Side-chain substitutions in a nanobody against an NAD(P)-binding protein

The target is an NAD(P)-binding protein from Marasmiineae, or possibly one domain of it.

Target sequence: MSQESEYNRVILVTGSNTGIGFQLVRLLAAKGHTVYLAARRVDAGKEAQQKLKTEHGLEVKFVHLDLHDIKSIETAKDTIEKEEGRLDVLVNNAGMASSTDLDHPSNRSTSDSTT

Starting nanobody, numbered sequentially rather than by an antibody scheme: QVQLVESGGGPVEAGGSLRLSCAASGRTSRNIVMAWFRQAPGKEREFLSVLVYSLDLSSIADSVKGRFTMSRDPAKITVYLQMNGLKPEDTAVYYCAAVGISFHPSEDLRSSGLDWGQGTQVTVSS

Computed backbone of the complex, before any changes:
């Protein structure tokens, strides 16, 4: 199937309240995809969600996701399944490097959350 | 996991143009997101652009829209940043970053995250 016939994908981006994840959520939502912004901290995720709405005019969905907590992983997957009926794309931006929300490139993990 | 090598930086006169390249190697696939950032002396790192390689979808930061363009090589895992109308305030180290994506979400969520290149210096003289 051509990529043009699948423009409205359901997408989850982990660790997406900052950094590349946030910018990817912005890009994908601007193209009309249904995008789930995921964050380990609910308040940080809600701030990012609001920033997309107020600063960019973009509506995205939010799910709490802590990769150290299997139950939160299961809950996030269940939420998306209930609301959307499917998940088409996963971008695992967070990985297992959970302490990597630094905004300095020399630290090998980067986040724009501190700027 | 993925090695990123930036190139194409250097000195340039104000108003000039440069094209930066970032080549990905190692455990690569077309299921990758690649991005450009820059960090000017004494400043925080700034997002410039992001590209979802397999979908050929890109976005550019508002601060450089109209002057900078991100693109990809369709044949090899390489992205470009075309920079036109350069100003002294564009002087910075430019960094490439990448993260893998899955179109089949059975992938283990505990895998590694971001990879970064070493950076390439762009210096814009007046």

All structures and all changes in binding described here are computed predictions, and none has been checked by experiment.

The first design, Val99Gly/Ser111Pro, ranks lower than the starting nanobody. Both positions lie in the third binding loop, CDR3, where Val99 grazes target Val91, Asn92 and Asn93, and Ser111 grazes Asn92. The variant has no reliable pose. Glycine loosens a backbone and proline restricts it, so either could disturb the loop. The starting nanobody remains the incumbent, the best design so far.

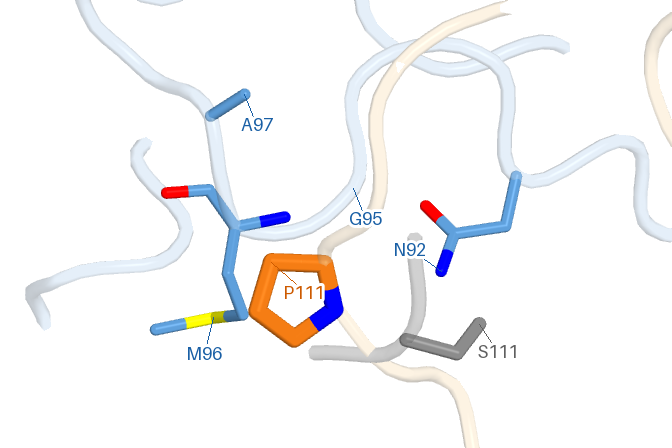
Ser111Pro overlaid on the earlier pose near target Asn92, Gly95 and Met96, with the old side chain gray, the new one orange and target residues blue. The close-ups each come from a single predicted structure, whose polar contacts are dashed; only those that persist from model to model count as bonds in the text.

Leu109Asn, also in CDR3, is predicted to improve binding and becomes the incumbent. The leucine rests against target Leu67, Ile73, Leu90 and Asn92, with a backbone hydrogen bond to Asn92, whereas the asparagine has no lasting contact. The nanobody shifts: its Phe47 gains target Ile20 and its Val50 gains Ile20 and Leu24, while its Arg110 leaves Met96 and its Leu114 leaves Ile20. The benefit may come from this reseating against the target helix.

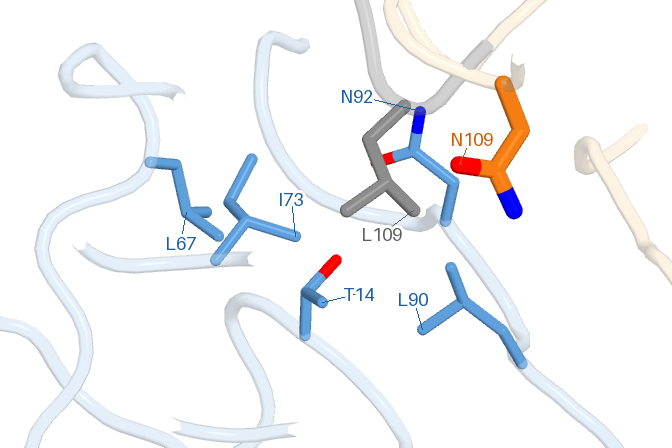
Leu109Asn with target Leu67, Ile73, Leu90 and Asn92.

With Leu114Val in CDR3, computed binding is essentially unchanged, and the incumbent stays. Leucine lies against target Met96, while the shorter valine only brushes target Asn93 and Arg108. As the pose moves, binder Phe103 gains target Asp88, and binder Ser59 loses hydrogen bonds to target Gln23 and Arg26. These changes may roughly cancel.

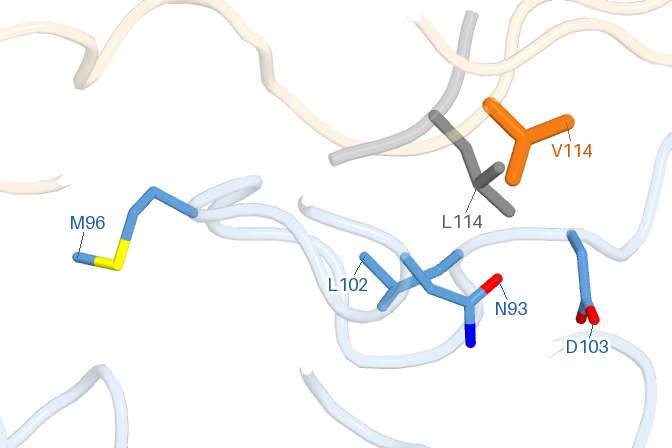
Leu114Val with target Asn93, Met96, Leu102 and Asp103.

Ser102Pro ranks far lower and is dropped. This CDR3 serine forms a backbone-to-backbone hydrogen bond with Leu90 in a target strand, and the proline variant cannot be placed with confidence. Proline lacks an amide hydrogen and fits poorly into paired strands, which probably disrupts this attachment.

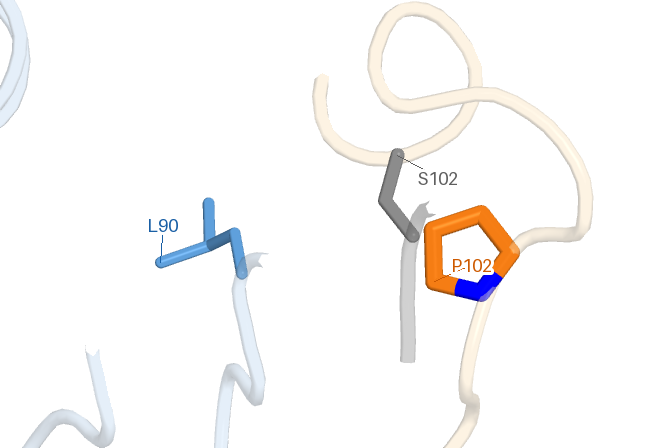
Ser102Pro overlaid on the earlier pose beside target Leu90.

Computed binding goes up with Ile101Met, which is carried forward. The CDR3 isoleucine only skims target Val89, Leu90 and Val91, but methionine settles against both valines. Its longer, unbranched side chain plausibly reaches this nonpolar strand surface more easily. The pose also adjusts: binder Asp62 forms a salt bridge with target Arg26, while binder Ser59 loses its hydrogen bonds and Phe47 parts from target Ile20.

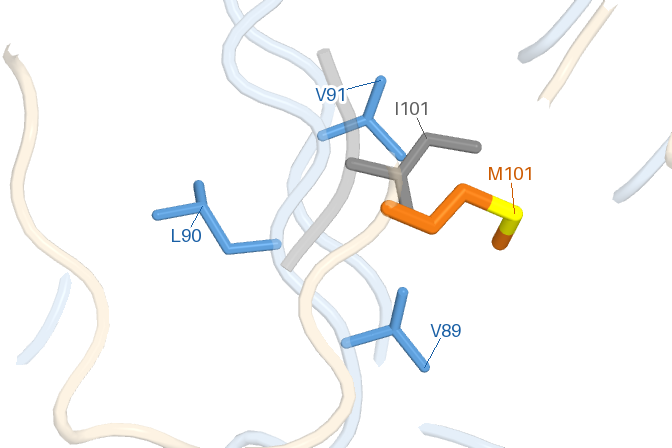
Ile101Met with target Val89, Leu90 and Val91.

Val52Met/Leu57Gln, in CDR2, is predicted to bind far worse and is discarded. In the incumbent, Val52 lightly touches target Leu24, Leu27 and Leu28, and Leu57 lies against target Leu27 and Lys31. No dependable pose emerges for the variant. Methionine might crowd the helix, or polar glutamine might cover it poorly, but the two effects cannot be separated.

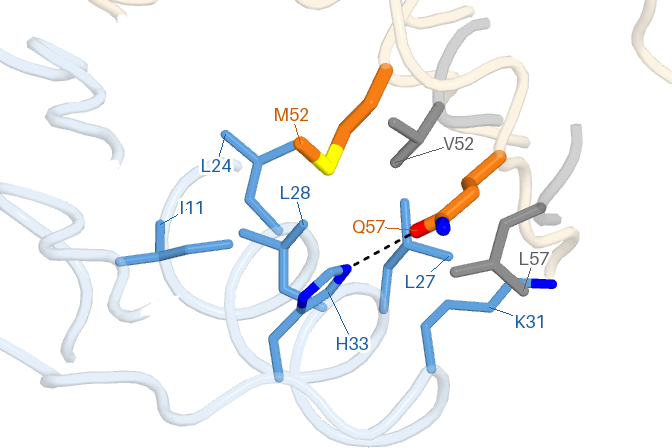
Val52Met/Leu57Gln with target Leu24, Leu27, Leu28 and Lys31.

Asn109Pro ranks lower, leaving the incumbent in place. In the current pose, the backbone of Asn109 hydrogen-bonds to target Asn92. Proline trades that bond for contact with target Leu67 and Ile73. Binder Arg110 gains target Leu67 and Ile70, and the salt bridge from binder Asp62 disappears. The added nonpolar contact apparently does not repay what is lost.

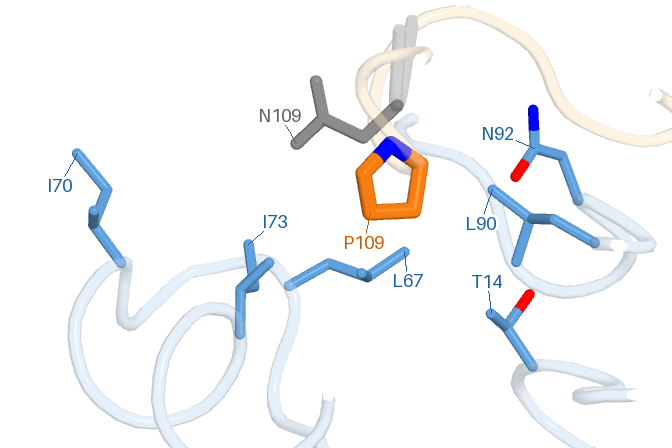
Asn109Pro with target Leu67, Ile70, Ile73 and Asn92.

Val50Ile/Leu114Val is predicted to bind better and becomes the incumbent. In CDR2, Val50 contacts target Gln23, and the larger isoleucine reaches Leu24 as well. Val114 keeps the leucine's contact with target Ile20 and adds Asn93. The Asp62 salt bridge is lost, so it appears dispensable. Leu114Val alone makes little difference in an earlier background, which hints at a role for Ile50, but neither substitution is isolated in this one.

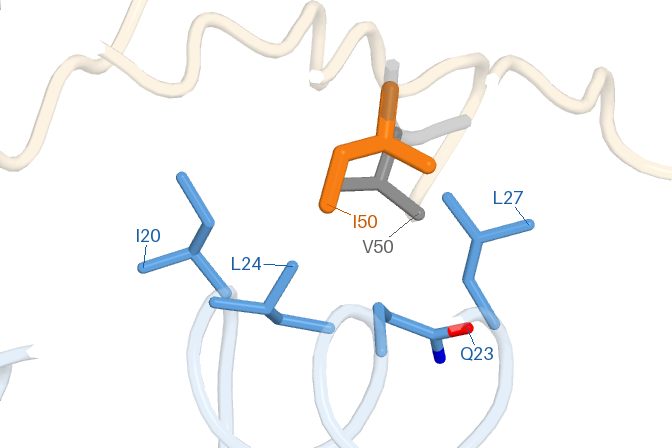
Val50Ile with target Ile20, Gln23, Leu24 and Leu27.

With Val99Asn, computed binding goes down sharply, so valine stays. Val99 now sits against target Val91 and Asn93, and the asparagine variant yields no trustworthy pose. The two side chains are similar in size, which suggests that the difficulty lies in burying a polar amide against the target's valine.

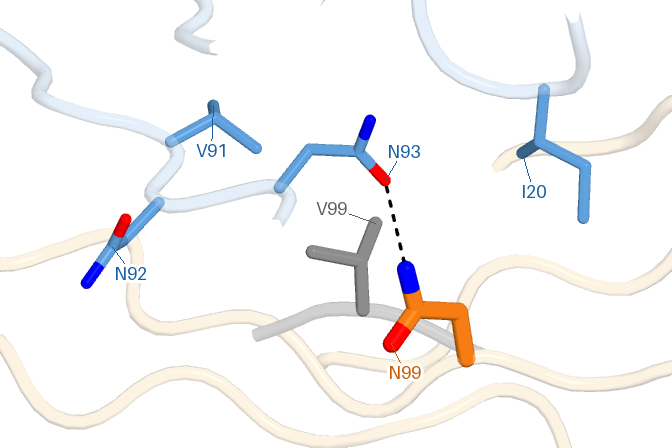
Val99Asn with target Ile20, Val91, Asn92 and Asn93.

Ser102Glu ranks about level with the incumbent and is not adopted. Glutamate preserves the main-chain hydrogen bond with target Leu90. Binder Phe37 gains contact with target Gly19, and binder His104 gains a backbone hydrogen bond with target Asp88, without evident benefit. Taken with the proline result, this suggests that position 102 contributes mainly through its backbone.

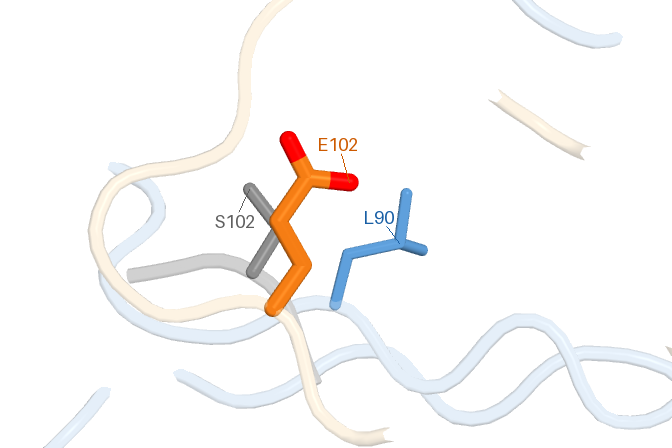
Ser102Glu with target Leu90.

Asn109Pro, repeated on the newer incumbent, is predicted to impair binding and is again set aside. Here the asparagine only grazes target Lys77, while proline contacts target Leu67 and Ile73. Binder Arg110 gains target Leu67, and binder Pro105 loses target Asp88. Position 109 has no hydrogen bond to lose this time, so the cost may lie in how the surrounding loop sits.

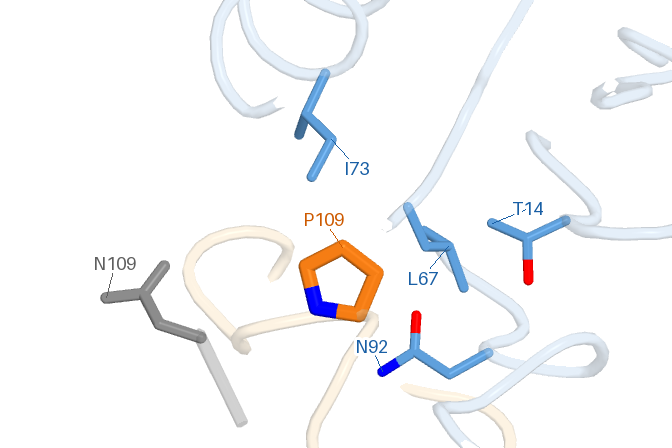
Asn109Pro, with the earlier binder overlaid on the new pose, near target Leu67, Ile73 and Asn92.

Val33Pro, in CDR1, ranks far lower and is not kept. Valine rests on target Leu24, but proline finds no stable partner. Binder Ile50 loses target Gln23, binder Val99 moves from target Val91 to Ile20, and binder Gly100 gains a backbone hydrogen bond with target Asn92. Proline probably both removes a useful nonpolar contact and unsettles the neighboring loops.

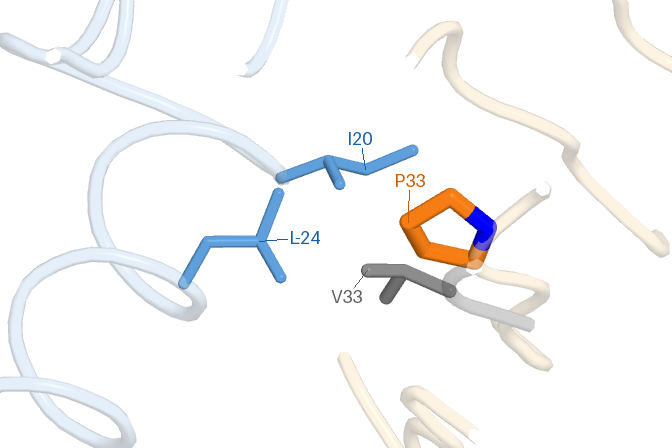
Val33Pro with target Ile20 and Leu24.

Phe103Lys is predicted to bind worse, and the incumbent stands. The CDR3 phenylalanine lies against target Arg9 and Val89, whereas lysine, in a shifted pose, scarcely reaches target Asp88. An aromatic ring can cover both a valine and the flat face of an arginine. Lysine offers no such surface, and its charge may be unwelcome near that arginine.

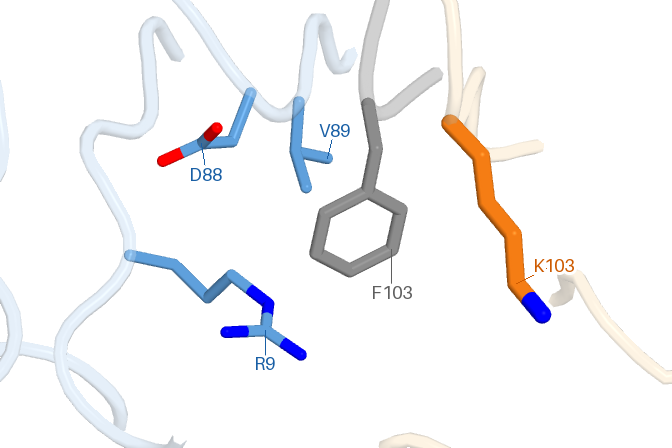
Phe103Lys with target Arg9, Asp88 and Val89.

Computed binding goes down with Gly113Leu, and glycine is retained. This CDR3 glycine lightly touches target Asn92, Asn93, Gly95 and Met96. With leucine the pose moves, leaving the residue only glancing contacts with target Met96 and Ser98. A bulky side chain may keep the loop from approaching the target backbone closely.

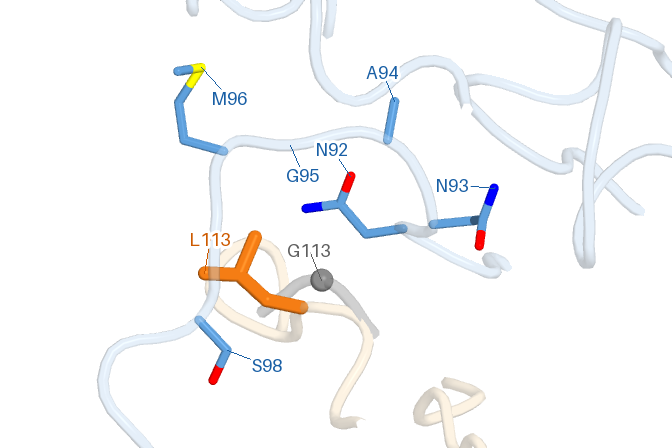
Gly113Leu with target Asn92 through Met96 and Ser98.

Asp108Pro/Asn109Pro, in CDR3, ranks higher and becomes the incumbent. Position 108 stays peripheral, with aspartate brushing target Leu90 and proline brushing Ile73 and Leu90. Position 109 goes from grazing target Lys77 to resting against Leu65 and Leu90, different partners from those of the lone proline. Binder His104 gains a backbone hydrogen bond with target Asp88, although Pro105 loses its contact there. Binder Ser112 gains contact with target Asn92 and a backbone hydrogen bond with Ala94. The adjacent prolines may hold the loop in a more complementary shape, but Asp108Pro is untested alone, so the credit belongs to the pair.

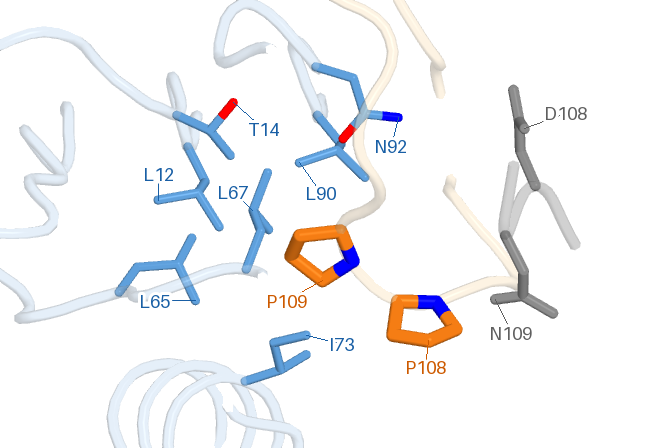
Asp108Pro/Asn109Pro, with the earlier binder overlaid on the new pose, near target Leu65, Ile73, Leu90 and Asn92.

This last design is the best overall. It carries Val50Ile/Ile101Met/Asp108Pro/Leu109Pro/Leu114Val, ranks far higher than the starting nanobody, and has a confidently predicted interface.

Final sequence: QVQLVESGGGPVEAGGSLRLSCAASGRTSRNIVMAWFRQAPGKEREFLSILVYSLDLSSIADSVKGRFTMSRDPAKITVYLQMNGLKPEDTAVYYCAAVGMSFHPSEPPRSSGVDWGQGTQVTVSS

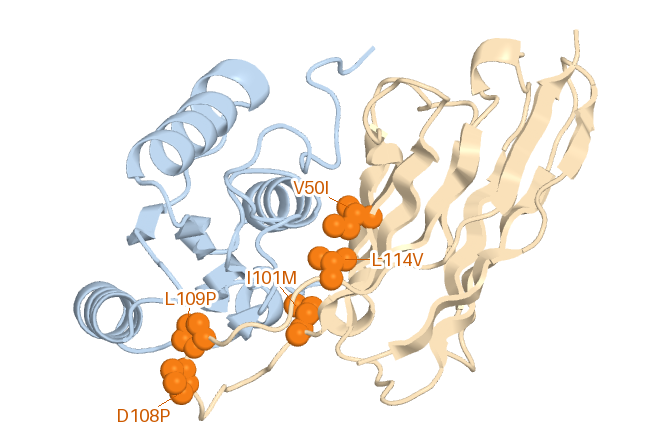
The final complex, with the target pale blue, the binder pale orange and side chains that differ from the start as orange spheres.

The predictions favor a binder that covers two largely nonpolar surfaces of this target. One is the helix running from Ile20 to Lys31. Binder Phe37, Val114 and Trp116 gather around target Ile20, binder Val33, Phe47 and Ile50 cover target Gln23 and Leu24, and binder Leu57 meets target Leu27 and Lys31. Aliphatic and aromatic side chains suit these positions, while a salt bridge to target Arg26 appears optional.

The other surface is the target strand from Val89 to Val91 with its flanking loops, which CDR3 follows. Here the predictions favor a compact nonpolar residue at binder position 99, methionine at 101 and an aromatic ring at 103. Backbone hydrogen bonds link binder Ser102 to target Leu90, His104 to Asp88, Ser112 to Ala94, and Gly113 to Asn92 and Ala94. Position 102 accepts serine or glutamate, and position 113 does better as glycine than as leucine.

The predictions disfavor proline at binder positions 33 and 102, asparagine at 99, lysine at 103, and the pairs Val99Gly/Ser111Pro and Val52Met/Leu57Gln. At position 109, contact with target Leu67 and Ile73 goes unrewarded, and proline is favored only alongside Pro108, where it lies against target Leu65 and Leu90.